Tuning a minibinder against a putative glutamate dehydrogenase

The starting design is a 64-residue minibinder with three helices, set against a putative glutamate dehydrogenase, of which the sequence here may be a single domain. Every structure and outcome below is computed, and none is measured.

Target: MEKLSYASESSTSPWTTYLRQIDRVAPYLGDLAYWIETLRHPKRALIVDIPVQMDDGTIRHFEGYRVQHNLSRGPGKGGVRYHPDVDLNEVMALSAWMTIKCAAVNIPYGGAKGGIRVDPFSLSEGELERLTRRYTSEIGIIIGPQKIFRHRTLVPTVK

Starting binder: MKFDSDAFRKDLAEKFPDFDEQFEKYEKKMDSPGGPLSDEEFARYLRLISKFFDLLIEFGEKNQ

Here is the predicted structure of the unmutated complex.
Amino acid sequence: MEKLSYASESSTSPWTTYLRQIDRVAPYLGDLAYWIETLRHPKRALIVDIPVQMDDGTIRHFEGYRVQHNLSRGPGKGGVRYHPDVDLNEVMALSAWMTIKCAAVNIPYGGAKGGIRVDPFSLSEGELERLTRRYTSEIGIIIGPQKIFRHRTLVPTVK
Amino acid sequence: MKFDSDAFRKDLAEKFPDFDEQFEKYEKKMDSPGGPLSDEEFARYLRLISKFFDLLIEFGEKNQ
Repeated sequence: MEKLSYASESSTSPWTTYLRQIDRVAPYLGDLAYWIETLRHPKRALIVDIPVQMDDGTIRHFEGYRVQHNLSRGPGKGGVRYHPDVDLNEVMALSAWMTIKCAAVNIPYGGAKGGIRVDPFSLSEGELERLTRRYTSEIGIIIGPQKIFRHRTLVPTVK
Repeated sequence: MKFDSDAFRKDLAEKFPDFDEQFEKYEKKMDSPGGPLSDEEFARYLRLISKFFDLLIEFGEKNQ
């Protein structure tokens, strides 16, 4: 199997673990085999830089991830893994596990997962809130509708 | 072969009746901006996923 250029070759990476799991279940999936090839390829994988003003006024940069599989639409909210060692491959695996769970129980929507490379227990509540808010903004800014939205004036609605 | 999602769903409910409840609990906590999973909670989540795959394989072996 041709590997993705951004996928770890490590036998212990979460993505490699997922691929081994799917190889083992694939013979029993019948007509879902069509979806198996799709599940080996993330539909979208994003890496973003997240600048955050810390409580002491300095700026720290965090690395964030978002992965969607083929059955997902748009930038909707999903779970976010906060961990100092999280990486793109772990988020890819998390997204894929959600997608195959949905497929096996006949829910036709795929999964999406996020990740932020951080030790969340080293941050204040305010720092964590700013990190999460900025991550959400960085994920949203990448979407094409931002350009179209900039060319239109909408009446603000305060909720 | 056609994968029988309804049969699998029933088999899962018999062998692991609170699977959806447990899975949703971890997913909802991951979606909480101020409530990341601890290392121990994440390990439990991964074991839950591993168990799902084990049950899927068992189902497939039994019904091939």

The binder's opening loop and first helix lie against the target around Leu29, Ala104 and Val105. Its second helix forms salt bridges with target Lys101 and Lys113 and hydrogen bonds with the backbone of target Gly79 and Val80. The third helix runs from target His83 past Trp97 to Tyr28, presenting mostly hydrophobic side chains. All mutations are in the binder, and each mutant is built on and compared with the incumbent, the best design so far.

Problem: What does P36S do in the loop before the third helix?

Solution: The prediction is about level, so the starting design stays. Serine hydrogen bonds to the backbone of target Tyr82 but gives up proline's contact with target Pro120, plausibly an even trade.

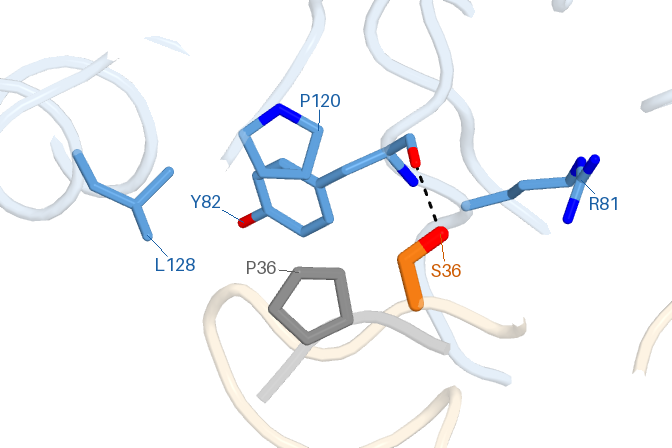
P36S beside target Tyr82 and Pro120, with the old side chain gray, the new one orange and target residues blue. Throughout, dashed lines are the polar contacts of just the one model drawn; the text counts only contacts that most of the models share.

Problem: How does L56T, in the third helix, fare?

Solution: It ranks about the same and is not kept. Leucine reaches target Val25, Leu29 and Ala104, while the shorter, more polar threonine reaches only Val25. That extra reach seems dispensable when the neighboring side chains are intact.

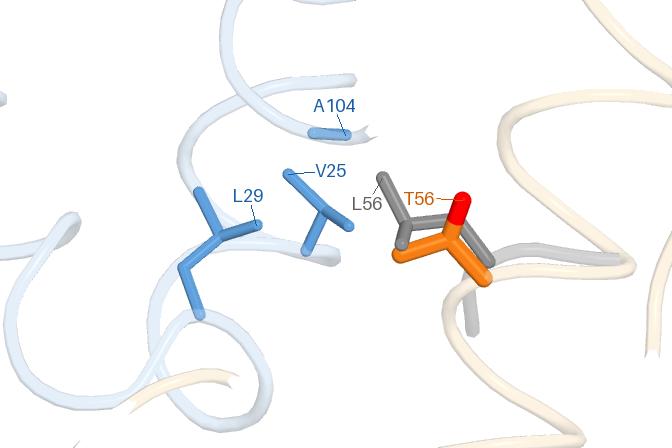
L56T with target Val25, Leu29 and Ala104.

Problem: What happens with threonine in the loop, P36T?

Solution: The modelled interaction hardly changes, and proline remains. Threonine keeps target Tyr82 and Pro120, adds Phe121 and hydrogen bonds to the Tyr82 backbone. A fuller set of contacts need not mean a better ranking.

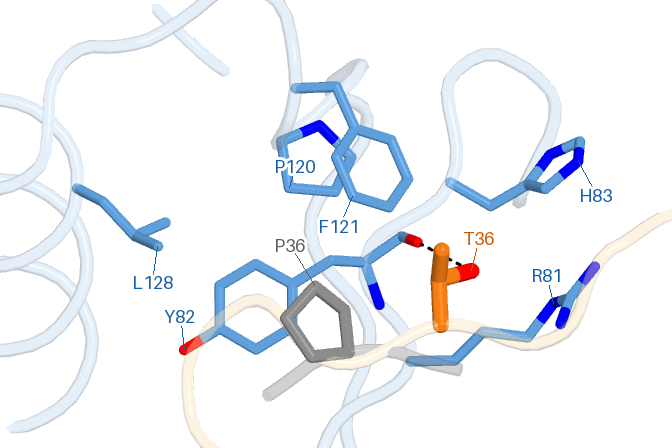
P36T with target Tyr82, Pro120 and Phe121.

Problem: What follows from combining S5R, M30A and D31G?

Solution: The mutant comes out behind in the prediction. In the first helix, arginine swaps serine's hydrogen bond to the target's Ala104 backbone for one to Ala103, and leaves Val105 and Asn106. In the second, alanine keeps the backbone link to target Val80, but Met30's packing and binder Asp31's hydrogen bond at target Gly79 both vanish. Any of these could contribute.

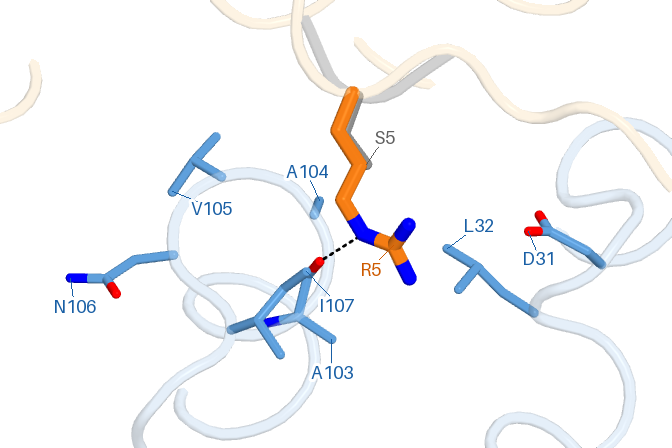
S5R with target Leu32, Ala103, Ala104 and Val105.

Problem: How does the complex respond to D20N, F52N and L56A?

Solution: The set is predicted to destabilize it greatly, and the binder can no longer be placed reliably. Binder Asp20 had paired with target Lys101, while Phe52 and Leu56 covered target Ala104 and its surroundings. Removing a charge and so much hydrophobic surface together is probably too costly.

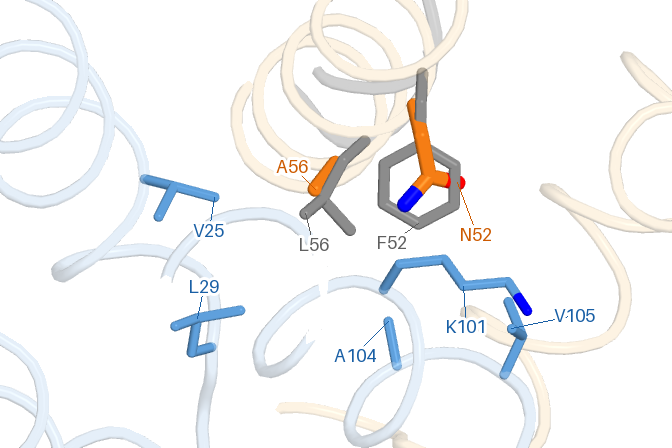
L56A and F52N with target Val25, Leu29, Lys101 and Ala104.

Problem: What do I49N, I57L and E61K do along the third helix?

Solution: They are predicted to stabilize the complex, and this mutant becomes the incumbent. Asn49 stays against target Trp97 and adds a hydrogen bond to target Lys101. Leu57 keeps target Arg24 and Val25 and extends to Tyr28, which binder position 61 touches before and after. Binder Asp54 gains a salt bridge to target Arg24 as Asp20 loses its own. No single mutation can take the credit.

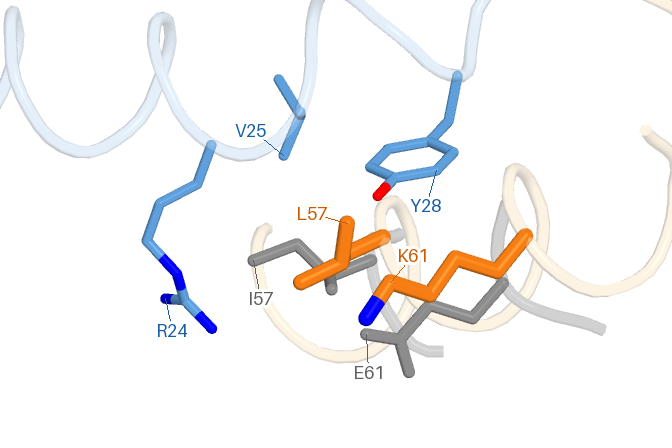
I57L and E61K with target Arg24, Val25 and Tyr28.

Problem: Where do P33T, N49H and F52Y leave the design?

Solution: Its ranking is essentially unchanged, and the incumbent stays. Tyr52 adds a hydrogen bond to the backbone of target Lys101, while His49 keeps target Trp97 but loses asparagine's bond to that lysine, so the two may cancel. Loop position 33 goes from marginal contact to none that lasts.

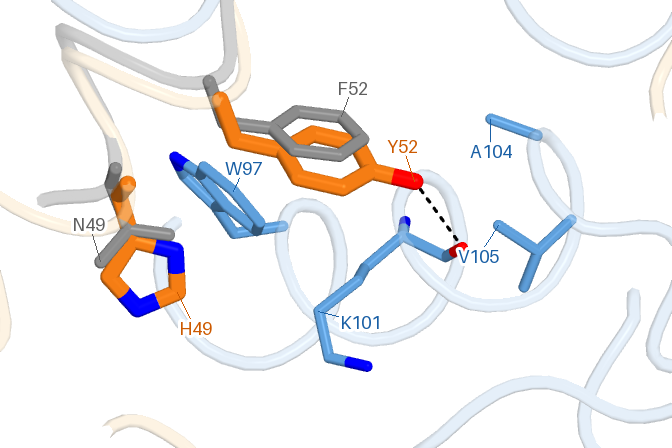
F52Y and N49H with target Trp97, Lys101 and Ala104.

Problem: What is the effect of K2R, Y45N and Q64Y?

Solution: The combination is computed to be unfavorable. Arg2 rests on target Asp31 as lysine did, but Asn45 loses tyrosine's contact with target Leu94. At the binder's tail, Tyr64 touches target Tyr28 and Gly30 without glutamine's hydrogen bond to the Pro27 backbone. Either loss might be responsible.

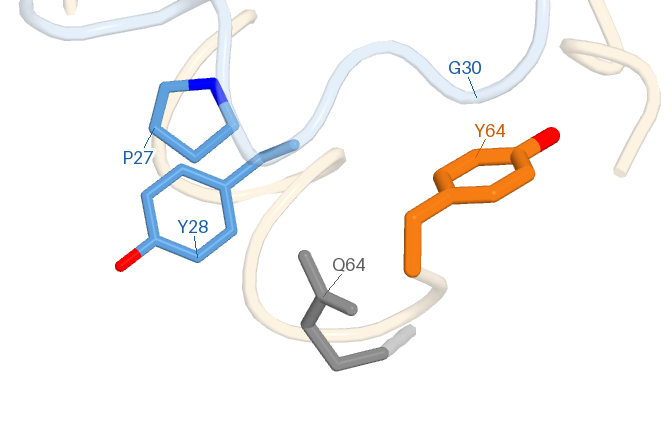
Q64Y with target Pro27, Tyr28 and Gly30.

Problem: How does a mutant carrying F3I, G60W and K61Y compare?

Solution: It ranks worse. Binder Phe3 had nestled among target Leu29, Leu32 and Ala104, with a backbone hydrogen bond to target Asp31; isoleucine retains only Ala104. Trp60 reaches target Val25 and Leu29, and Tyr61 stays on target Tyr28. Binder Leu56 loses Leu29, so the bulky tryptophan may be displacing existing packing.

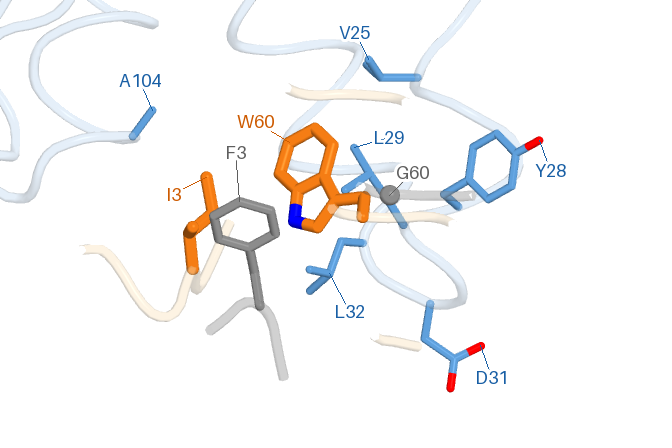
F3I and G60W with target Val25, Leu29, Leu32 and Ala104.

Problem: What comes of reversing a charge in the first helix with R9D?

Solution: The mutation is computed to be roughly neutral and is not adopted. Aspartate still touches target Val105 but lacks arginine's hydrogen bond to its backbone, suggesting that this bond contributes little.

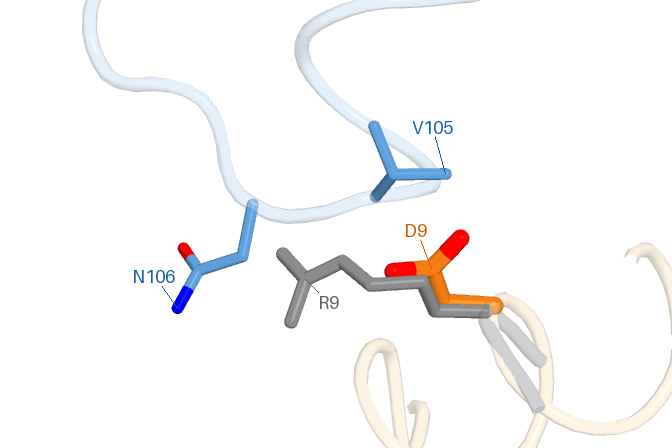
R9D with target Val105 and Asn106.

Problem: What do P33W, N49L and Q64L do together?

Solution: The prediction is a near tie, and the incumbent holds. Trp33 spreads over target Glu129, Thr132, Arg133 and Leu154, where proline only grazed the surface. The leucines keep target Trp97 and Tyr28 but cannot make the old side-chain hydrogen bonds, which may offset the new packing.

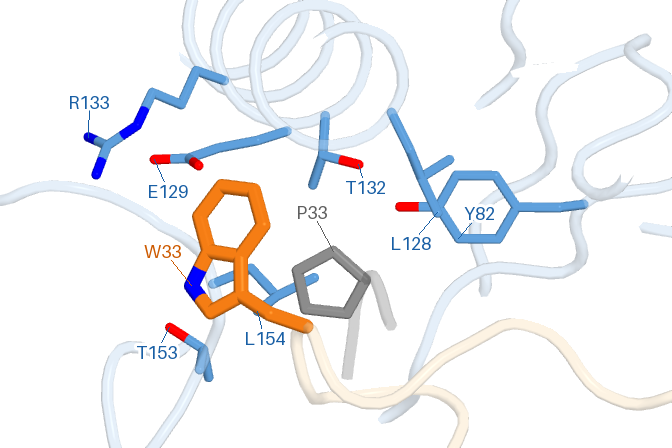
P33W with target Glu129, Thr132, Arg133 and Leu154.

Problem: What is the result of F8A, M30F and D31T?

Solution: The modelled interaction gets far weaker, with no dependable arrangement from which to read new contacts. Previously binder Phe8 covered target Ala104 and Val105, while binder Met30 and Asp31 bonded to the target backbone at Val80 and Gly79. A cavity at the first site or crowding at the second is plausible.

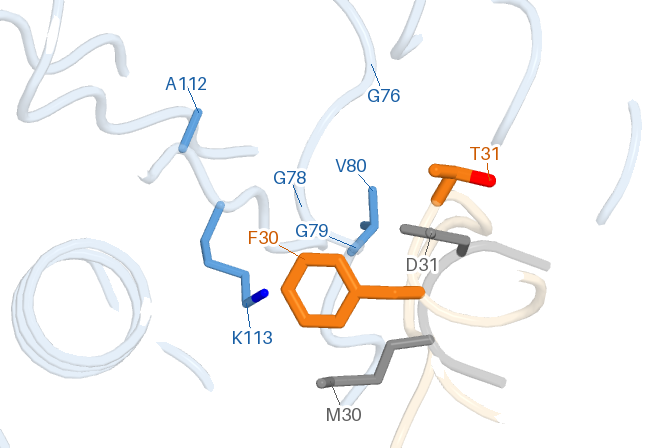
M30F and D31T laid onto the incumbent's pose, with target Gly79, Val80 and Lys113.

Problem: How do S5M, F53H and L56T fare as a set?

Solution: They come out far behind in the prediction, leaving the binder's position uncertain. Ser5 had bonded to the backbone of target Ala104, Phe53 had met target Gln21, Val25, Trp97 and Ile100, and Leu56 had touched target Leu29. L56T alone was tolerated in the starting design, which points tentatively to the other mutations or to the combination.

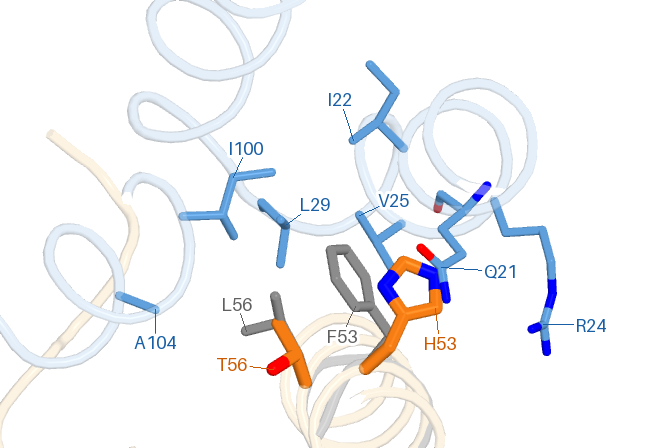
F53H and L56T laid onto the incumbent's pose, with target Gln21, Val25, Leu29 and Ile100.

Problem: What does S50H do in the middle of the third helix?

Solution: The modelled interaction gets stronger, and His50 is carried forward. Serine only brushed target Gln21, whereas histidine hydrogen bonds to it and lies against target Trp97. A ring with polar nitrogens seems well suited to a spot between an amide and an aromatic side chain. The gain comes even though binder Asp54 loses its salt bridge.

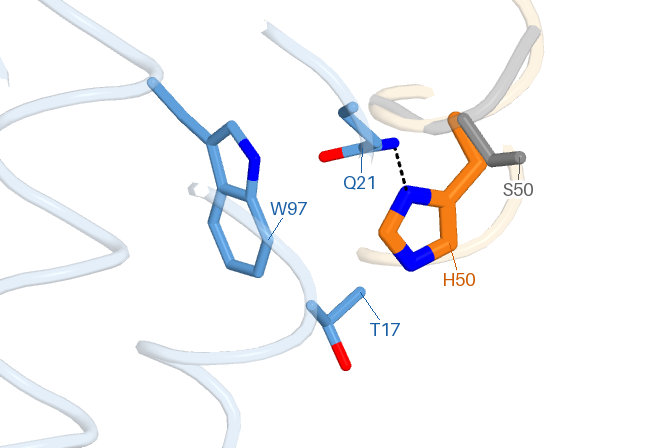
S50H with target Thr17, Gln21 and Trp97.

Problem: What happens when D31E lengthens an acidic side chain in the second helix?

Solution: The ranking barely moves, so aspartate stays. Glutamate gives up the hydrogen bond to the backbone of target Gly79 and only skims that loop. The retained negative charge may matter more than the bond.

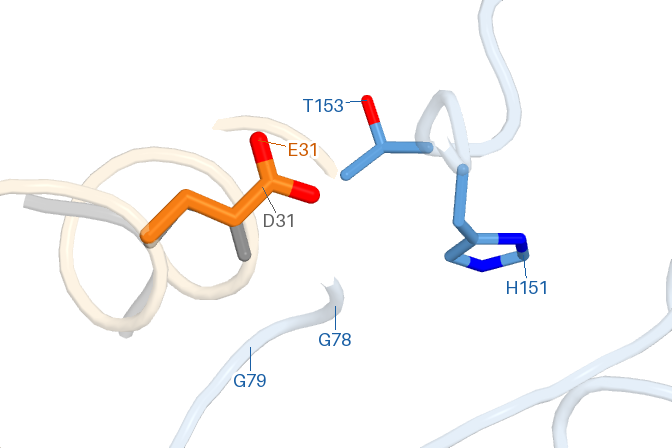
D31E with target Gly78, Gly79 and His151.

Problem: Where does a mutant with S5R, H50S and K61E land?

Solution: It ranks far worse. Ser50 forfeits histidine's hydrogen bond to target Gln21 and its contact with Trp97, undoing an earlier gain. Arg5 again shifts its hydrogen bond from target Ala104 to Ala103, while Glu61 remains on target Tyr28. Losing histidine likely accounts for part of the drop, but the shares cannot be separated.

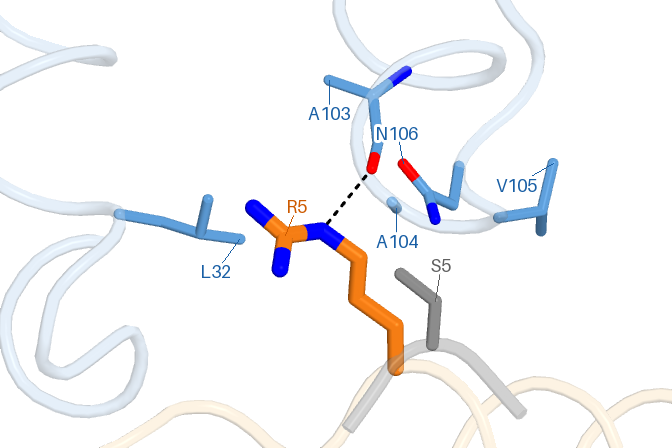
S5R with target Ala103, Ala104 and Val105.

Problem: What does a run of glutamates, D31E, S32E and P33E, do?

Solution: It comes out ahead in the prediction and becomes the incumbent. Binder Glu31 now forms a salt bridge with target Lys77, and binder Glu27 picks up target Gly78 and Gly79. Glu32 and Glu33 make no lasting contact, yet D31E alone was neutral, so one or both presumably help indirectly, through charge or the shape of the helix end.

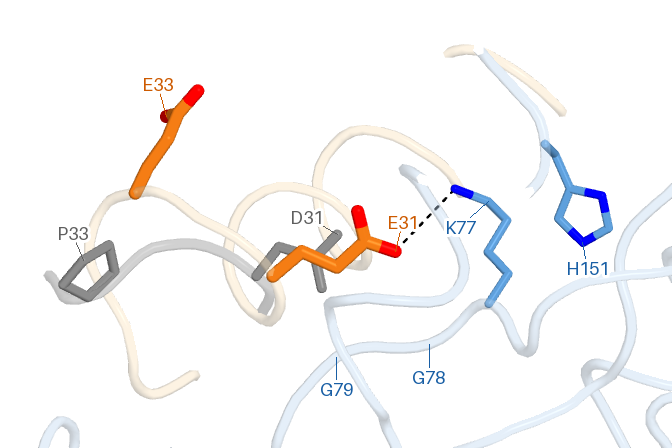
D31E and P33E with target Lys77, Gly78 and Gly79.

Problem: How does the design respond to E31K?

Solution: This mutation is computed to be strongly unfavorable. Lysine still touches target Gly79, but the salt bridge to target Lys77 is gone. Attraction has probably turned into repulsion between like charges.

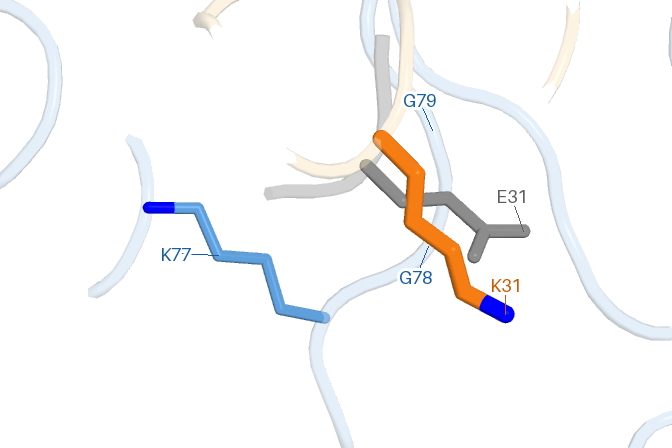
E31K with target Lys77, Gly78 and Gly79.

Problem: What is the effect of F53T in the third helix?

Solution: The prediction stays about level, and phenylalanine is retained. Threonine keeps target Gln21 but loses Trp97 and Ile100. The contacts do not explain why shedding this packing costs so little.

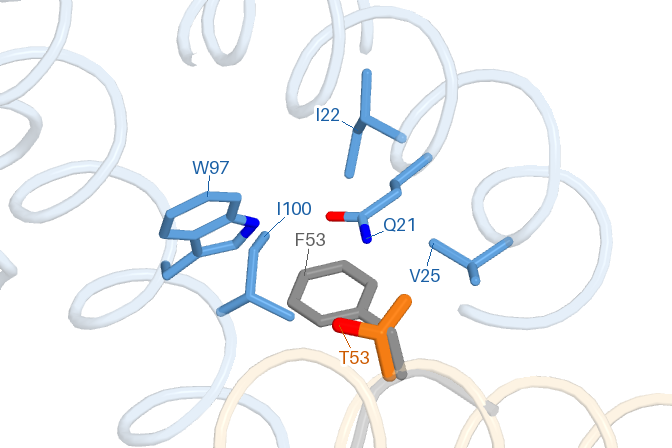
F53T with target Gln21, Trp97 and Ile100.

The best design overall carries D31E, S32E, P33E, I49N, S50H, I57L and E61K. It ranks far better than the start, and its interface is predicted with confidence.

Final binder: MKFDSDAFRKDLAEKFPDFDEQFEKYEKKMEEEGGPLSDEEFARYLRLNHKFFDLLLEFGKKNQ

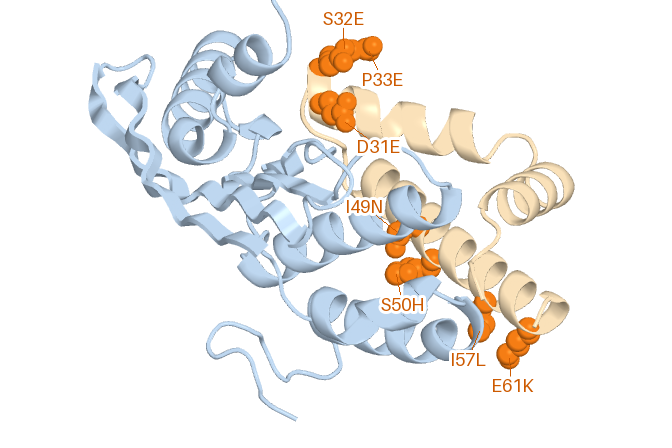
The whole final complex, with the target pale blue, the binder pale orange and side chains that differ from the start as orange spheres.

Against this target, the predictions most clearly favor histidine at binder position 50, between target Gln21 and Trp97, and an acidic residue at 31 facing target Lys77, best as glutamate with further glutamates at 32 and 33. They also favor binder Asn49, Leu57 and Lys61 as a group, running from target Trp97 to Tyr28.

The hydrophobic patch around target Leu29, Ala104 and Val105 appears best served by binder Phe3, Phe8 and an aromatic residue at 52, with small, polar Ser5 bonding to the backbone, though that evidence comes from combined mutations. Binder positions 9, 36, 53 and 56 tolerate the single substitutions tried. The predictions argue against a positive charge at 31 and, less certainly, against long side chains at 5 or removing several hydrophobic contacts at once.